User: How can a binder cover a site where greasy side chains lie among positively charged arginines? The target is a DUF1905 domain-containing protein.

Target: MRFRTEVEPHEPMRGLEVPPDVVRALDGGARPRVVVTLHGHRWSTRVALLRGRHLIGLSNARRAATGVQVGDHVDVDVELDTTPVTVDVPDDVVAALVADPGARRAFDGLTVSRRRQHVRTVESARTPATRARRVAALLEAMRTRAEPGP

Starting minibinder: QKRYEVELTFDNGETKSLADVLAAAAEKYSEDFLEAIATMPTEIDVGINDDGELEIFAEVDGFIFFVAVPLSKIEGQEDADEVTAKKTLISDQ

In silico complex, binder last:
């Protein structure tokens, strides 16, 4: 869905308002996750809902990347973020978690995005020794999160 | 005169005050913004974006405010995915 809007001109608001008919047409609920395209930059974000207004925030990093300034009139493209919700966990991580039920419970309690991050860290290893260390580090991180505090 | 507090609850169950989060992150914000939130009925929406930032939207007196705080600046919440906000009346004088 493409629309034209003004980058919010009031300090300290720095964001984009999405028209209600665009949100309805996306058909992803009141606060959909979306992929935004603006000035050739494409990223995933959340749509906030505040007093009936649907808002996409523009952080300092996003304003710098896109070159937009407060008061600019811009063409924005939004589409539902349909990134799959599943995580393909590699066999060595699966085996390690099976061997450690407390770590498994902690890992399974993570969100999809956090599980994906841990898997990417393991899979990015360039050597088997580094990969083994990263699997061990993942388990240790899970044990720390699973332990009840005194 | 009414005063309010905003508490943020993260997905590990920990709560932090909005004022403490903003102060600890050294984010620039106006004292008028914090005072308005503390004294006026406002609506707040919070979330965590894909860049690992806490996003805070607030409506104050018809104006919308936005602040993004990197989760790396929020102790204990570097890996958070979810957050909710609760605004509570703490004084009515």
């Amino acid at each position: 869905m493409r629309f034209r809007t003004e980058v919010e001109p009031h300090e300290p608001m720095r964001g984009l308002e999405v028209p209600p008919d665009v949100v309805r047409a996306l058909d992803g609920g009141a606060r959909p996750r979306v992929v935004v395209t603006l000035h050739g930059h494409r990223w995933s974000t959340r749509v906030a809902l505040l007093r009936g207004r649907h808002l996409i925030g523009l952080s300092n990093a996003r304003r710098a990347a896109t070159g937009v300034q407060v008061g600019d009139h811009v063409d924005v493209d939004v589409e539902l973020d349909t990134t799959p919700v599943t995580v393909d966990v590699p066999d060595d991580v699966v085996a390690a978690l099976v061997a450690d039920p407390g770590a498994r419970r902690a890992f399974d309690g993570l969100t999809v995005s956090r599980r994906r991050q841990h898997v990417r860290t393991v899979e990015s290893a360039r050597t088997p020794a580094t990969r083994a260390r990263r699997v061990a580090a993942l388990l240790e991180a899970m044990r720390t999160r699973a332990e009840p505090g005194p | 005169q009414k005063r309010y507090e905003v508490e943020l609850t993260f997905d590990n169950g920990e709560t932090k005050s909005l004022a403490d989060v903003l102060a600890a992150a050294a984010e620039k914000y106006s004292e008028d913004f914090l005072e308005a939130i503390a004294t006026m009925p406002t609506e707040i929406d919070v979330g965590i974006n894909d860049d690992g930032e806490l996003e805070i939207f607030a409506e104050v007196d018809g104006f919308i405010f936005f602040v993004a705080v990197p989760l790396s600046k929020i102790e204990g919440q570097e890996d958070a995915d979810e957050v909710t906000a609760k605004k509570t009346l703490i004084s009515d004088q």

Expert: It has to accommodate both nonpolar surface and charge. Every structure and binding outcome here is a computational prediction, not a measurement. Each mutant is compared with the baseline, the best design so far.

User: Binder Glu53 grazes target Ser59. Is the Glu53 to Tyr mutant worse at binding?

Expert: No, it is predicted to be equivalent, so the baseline stays. Tyrosine only brushes target Ala61.

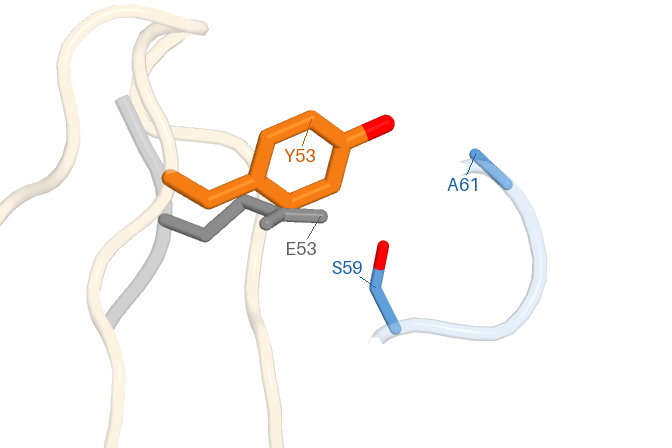
Glu53 to Tyr near Ser59 and Ala61, with the old side chain gray, the new orange and target residues blue. In every panel, a dashed line is a polar contact in that particular model; the text counts only contacts that most of the models share.

User: Binder Asp45 pairs with target Arg31 and Arg46 and touches Ala48 and Leu50; binder Gly47 skims Arg46. Is Asp45 to Glu with Gly47 to Ser deleterious?

Expert: No, the pair is predicted to be advantageous and joins the baseline. Glutamate keeps target Arg31 and Leu50 and reaches Leu49, while serine still skims Arg46. Neither earns separate credit.

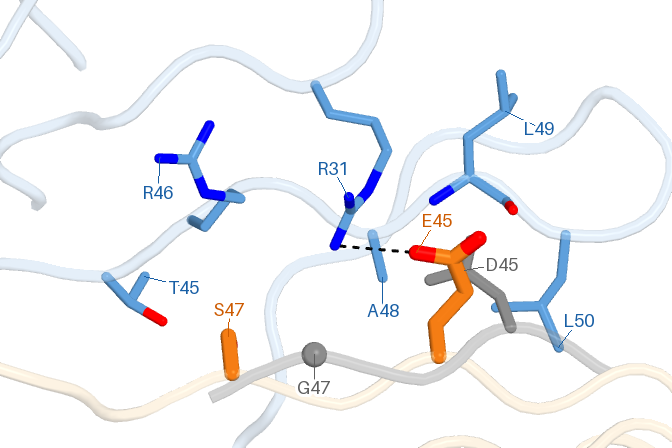
Asp45 to Glu and Gly47 to Ser near target Arg31, Arg46 and Leu49.

User: Binder Phe57 covers target Ala48, Leu50, Leu55 and Gly57. What is expected of Phe57 to Ile with Glu53 to Asp?

Expert: Binding is likely much impaired, with no reliable placement of the binder. Losing the ring may uncover that nonpolar patch, though both substitutions could contribute.

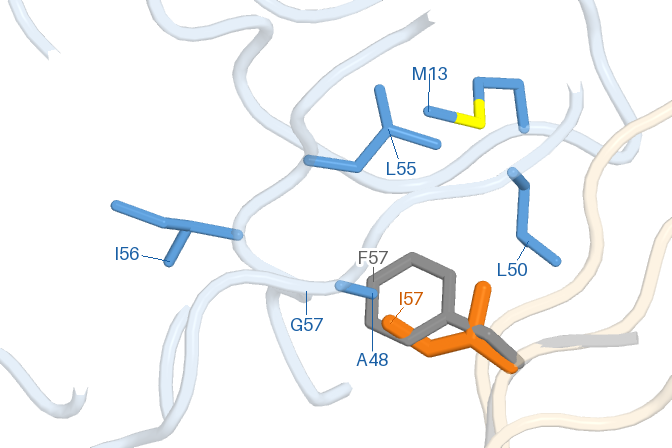
Phe57 to Ile near target Ala48, Leu50 and Leu55.

User: Binder Phe66 lies against target Gly57, Leu58 and Ser59. Does Phe66 to Asn reduce affinity?

Expert: Yes, predicted affinity falls sharply, and no convincing complex forms. A small polar amide probably cannot replace a ring over the flat surface that glycine leaves.

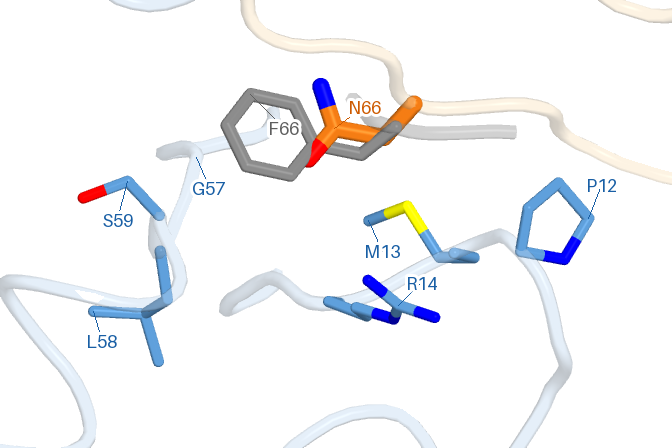
Phe66 to Asn near target Gly57 and Leu58.

User: Binder Glu55 hydrogen-bonds to target Thr45. Could Glu55 to Ile with Phe57 to His tighten the hold?

Expert: No, the modelled hold is far looser and the docking uncertain. Isoleucine cannot make that bond and histidine is more polar than phenylalanine; either may matter.

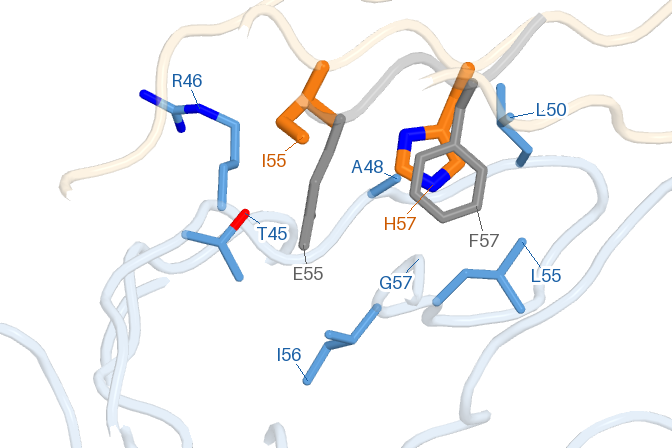
Glu55 to Ile and Phe57 to His near target Thr45 and Leu55.

User: Binder Phe65 touches target Pro12, and binder Asp81 touches target Ser113. Is Phe65 to Tyr with Asp81 to Glu worse?

Expert: No, it is computed as equivalent and is not kept. Tyrosine retains Pro12, and glutamate reaches target Val85, Val112 and Arg116, its salt bridge bringing no evident gain.

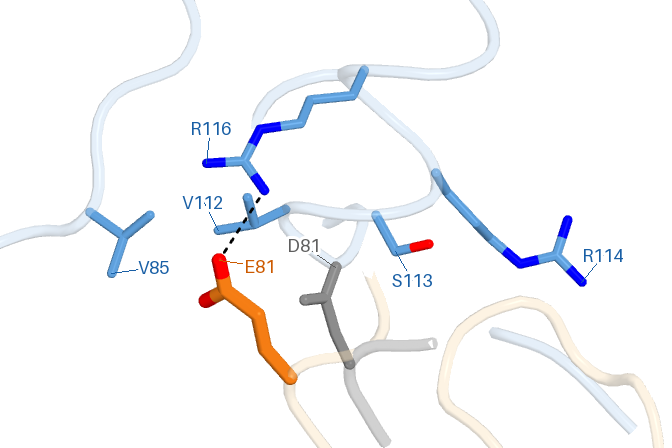
Asp81 to Glu near target Val85, Val112 and Arg116.

User: Binder Asn49 rests on target Thr45, and binder Asp79 has a backbone hydrogen bond with target Arg114. Is Asn49 to Tyr with Asp79 to Gln deleterious?

Expert: Yes, severely so in the prediction, leaving no trustworthy arrangement. Tyrosine may crowd the target strand, or the lost negative charge may matter.

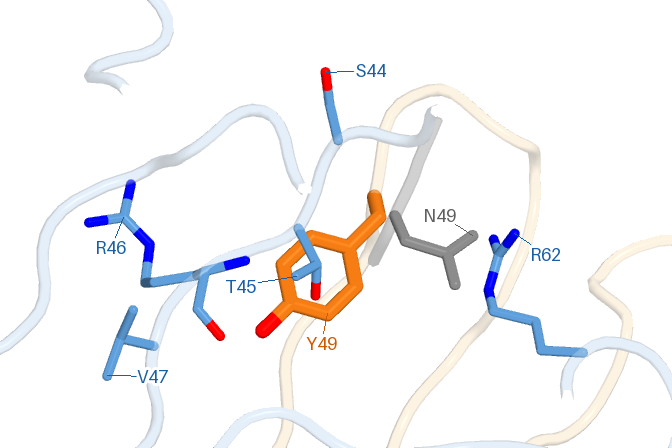
Asn49 to Tyr, overlaid on the earlier pose, near target Ser44 and Thr45.

User: Binder Glu82 grazes target Ser113. What is expected of Glu82 to His with Glu55 to Thr, at the Thr45 contact?

Expert: Binding is likely greatly impaired, with the geometry unresolved. Threonine may be too short to reach target Thr45, but both substitutions remove acids facing a basic target.

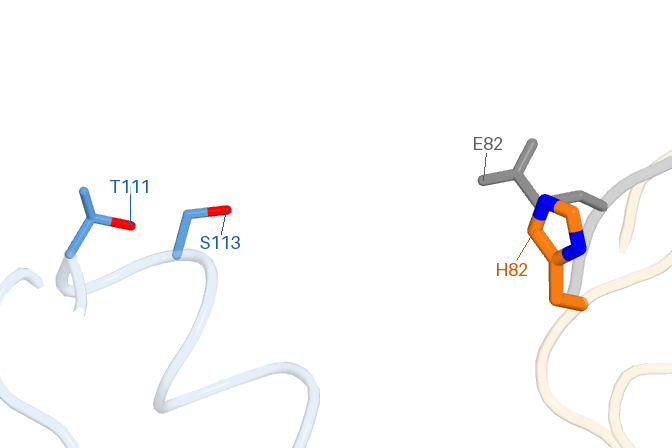
Glu82 to His near target Thr111 and Ser113.

User: Does binder Phe57 to Ser alone, over the target's leucine patch, reduce affinity?

Expert: Yes, computed affinity drops steeply, and the binder finds no dependable position. This isolates Phe57, whose broad nonpolar face probably packs better than serine, isoleucine or histidine.

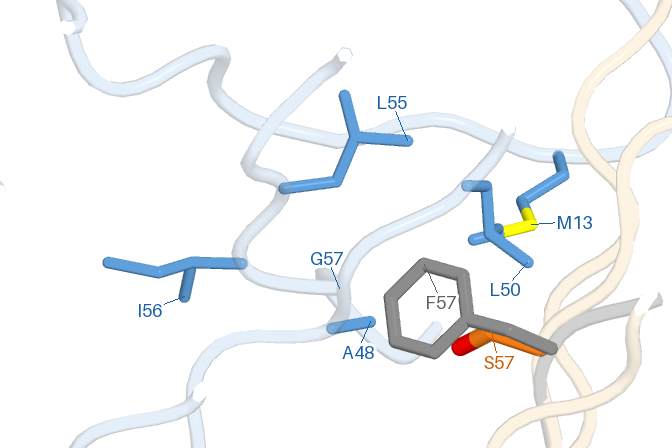
Phe57 to Ser near target Leu50 and Leu55.

User: Binder Asp11 contacts target Thr111. Could Asp11 to Gln tighten the hold?

Expert: No, the predicted hold stays similar, and the baseline stands. Glutamine hardly reaches Thr111, suggesting a dispensable contact.

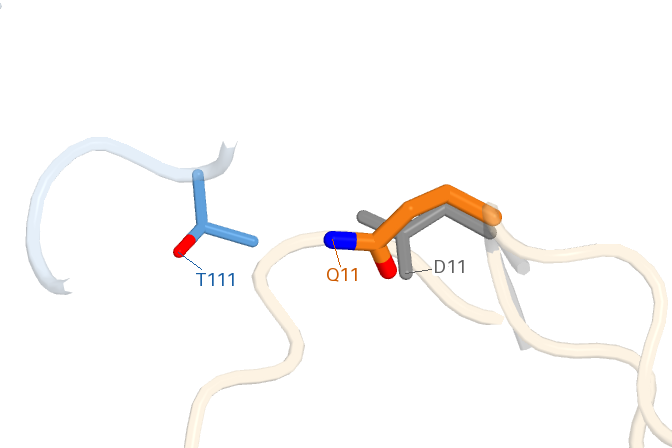
Asp11 to Gln near target Thr111, with the old binder overlaid on the new pose.

User: Is the mutant with binder Glu53 to Val and Phe66 to Trp, both beside target Ser59, worse?

Expert: Yes, it is predicted to be far worse, with no credible docking. Tryptophan may be too bulky here, although valine could share the blame.

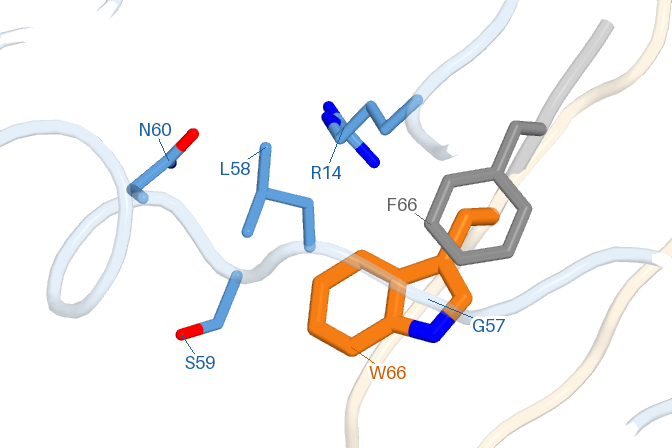
Phe66 to Trp near target Gly57, Leu58 and Ser59.

User: Binder Asp50 hydrogen-bonds to target Ser44 and sits near the target's own Asp81. Is Asp50 to Ser deleterious?

Expert: No, it is predicted to be advantageous and is carried forward. Serine keeps the backbone pairing with Ser44 and also hydrogen-bonds to that backbone through its side chain. It probably relieves repulsion from target Asp81 too.

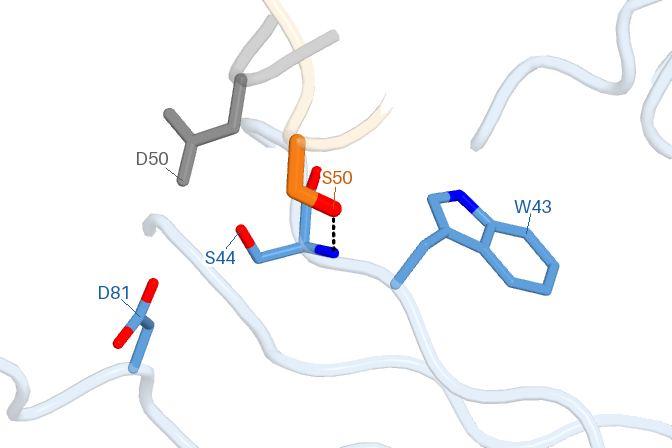
Asp50 to Ser near target Ser44 and Asp81.

User: Binder Ile48 has a backbone hydrogen bond with target Arg33, Glu53 now bonds to target Ser59, and Ile64 nestles against target Met13 and Leu55. What is expected of Ile48 to Leu, Glu53 to Asp and Ile64 to Lys together?

Expert: Binding is likely impaired. The Arg33 and Ser59 bonds disappear, and lysine keeps Met13 but leaves Leu55 for target Arg53. Repulsion there and the lost bonds may all contribute.

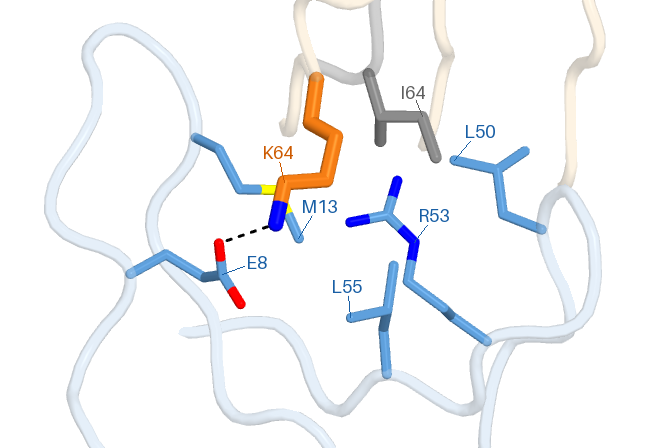
Ile64 to Lys near target Met13, Arg53 and Leu55.

User: Binder Glu31 and Thr42 lack steady contacts, while Glu45 pairs with target Arg31 and touches Ala48, Leu49 and Leu50. Does combining Glu31 to Ala, Thr42 to Arg and Glu45 to Asp reduce affinity?

Expert: No, it raises predicted affinity, and all three enter the baseline. The restored aspartate keeps Arg31 and hydrogen-bonds to the Leu49 backbone, yet the new arginine approaches like-charged target Arg51. The contacts do not settle which substitution helps.

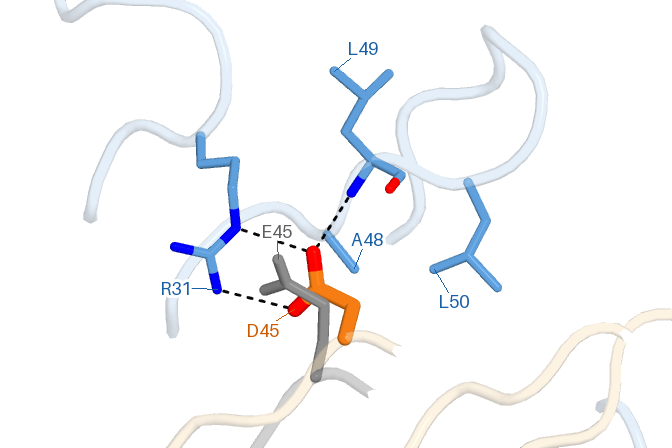
Glu45 to Asp near target Arg31 and Leu49.

User: Binder Asn12 skims target Arg114 and Gln117. Could Asn12 to Asp with Phe65 to Tyr, on target Pro12, tighten the hold?

Expert: No, the modelled hold stays similar, so neither is kept. Aspartate only brushes Gln117, and tyrosine preserves the proline contact.

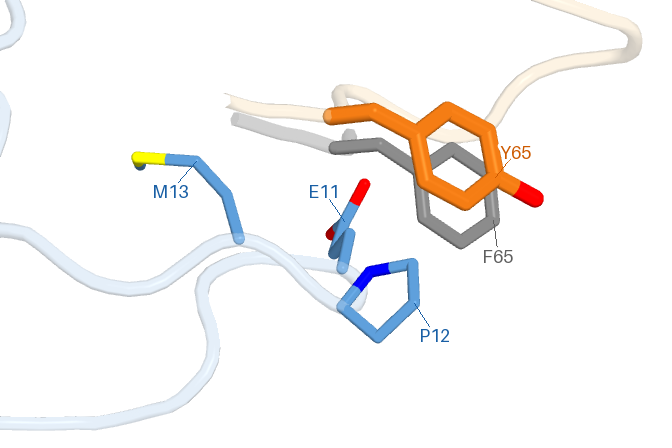
Phe65 to Tyr near target Pro12.

User: Is binder Phe65 to Glu, which removes that ring, worse?

Expert: No, it is predicted to be equivalent, leaving the baseline unchanged. Glutamate also leans on target Pro12, so a ring seems unnecessary.

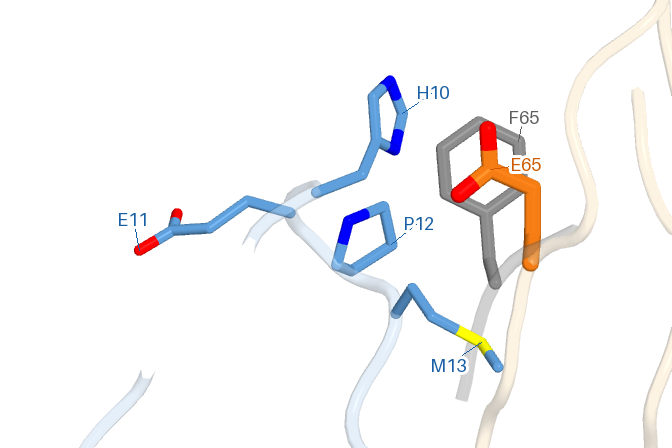
Phe65 to Glu near target His10 and Pro12.

User: Binder Glu43 touches target Leu50 and bonds to the Arg51 backbone, Phe66 covers target Gly57 and Leu58, and binder Asp81 pairs with target Arg116. Is changing all three to Tyr deleterious?

Expert: No, it is computed as neutral and is not adopted. Tyr43 keeps the packing without the bond, Tyr66 adds target Ser59, and Tyr81 meets target Val85 and Val112. Tyrosine plausibly mimics Phe66, though a new salt bridge from binder Glu78 to target Arg120 could mask losses.

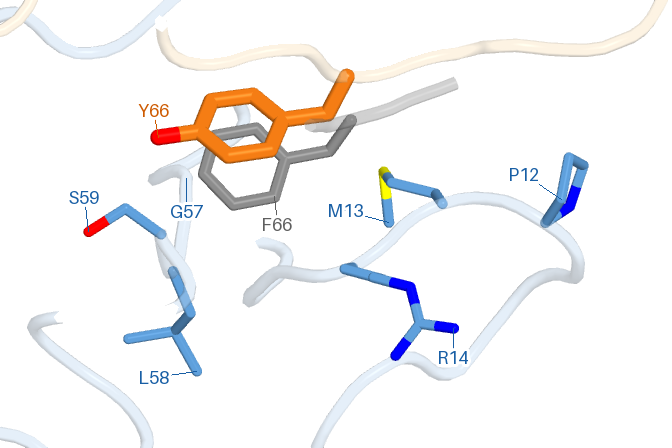
Phe66 to Tyr near target Gly57, Leu58 and Ser59.

User: Binder Lys28 hydrogen-bonds to target Asn60 near Arg14, and binder Ala58 grazes target Leu50. What is expected of Lys28 to Glu with Ala58 to Arg?

Expert: Binding is likely impaired. Glutamate scarcely reaches Asn60, arginine still only grazes Leu50, and binder Glu53 loses its bond to target Ser59. The lost bonds may outweigh any charge relief, or arginine may fit poorly.

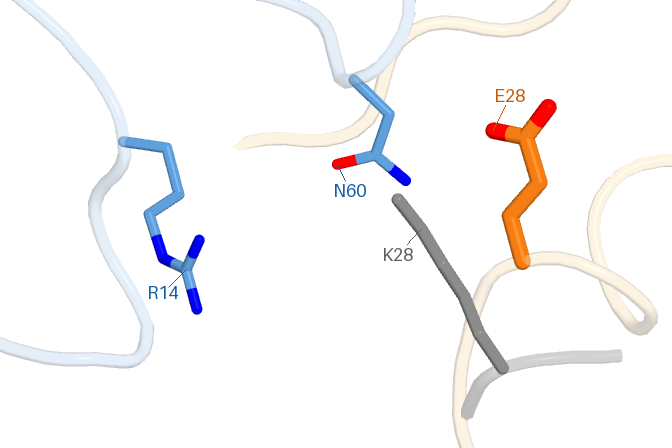
Lys28 to Glu near target Arg14 and Asn60.

User: Which design is best overall, and what does this target want?

Expert: The design carrying Glu31 to Ala, Thr42 to Arg, Gly47 to Ser and Asp50 to Ser is predicted to bind far better than the start.

Its sequence: QKRYEVELTFDNGETKSLADVLAAAAEKYSADFLEAIATMPREIDVSINSDGELEIFAEVDGFIFFVAVPLSKIEGQEDADEVTAKKTLISDQ

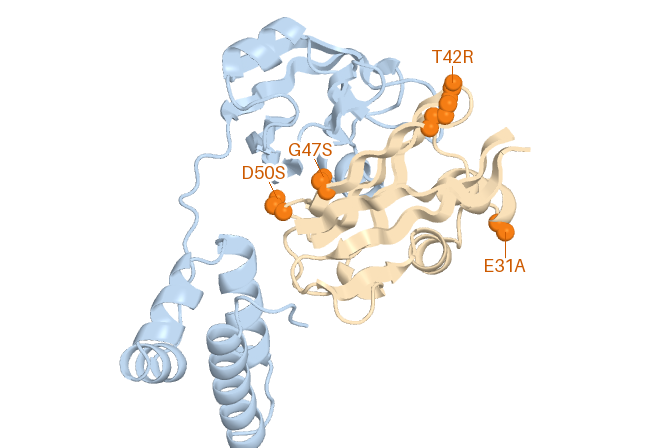
The final complex, with the target pale blue, the binder pale orange and side chains that differ from the start as orange spheres.

The predictions favor a nonpolar centre on the binder: Phe57 on the target's leucine patch, phenylalanine or perhaps tyrosine at 66, and probably Ile64 against target Met13. Around it they favor an acid at 45 facing target Arg31 and serine rather than aspartate at 50. Binder Lys28, Asn49 and Glu55 seem worth keeping, though they change only in combinations, while positions 11 and 65 are tolerant.

They disfavor small polar replacements for Phe57 or Phe66. Less certainly, they also argue against isoleucine or histidine at 57, tryptophan at 66, bulk at 49 and positive charge at 64.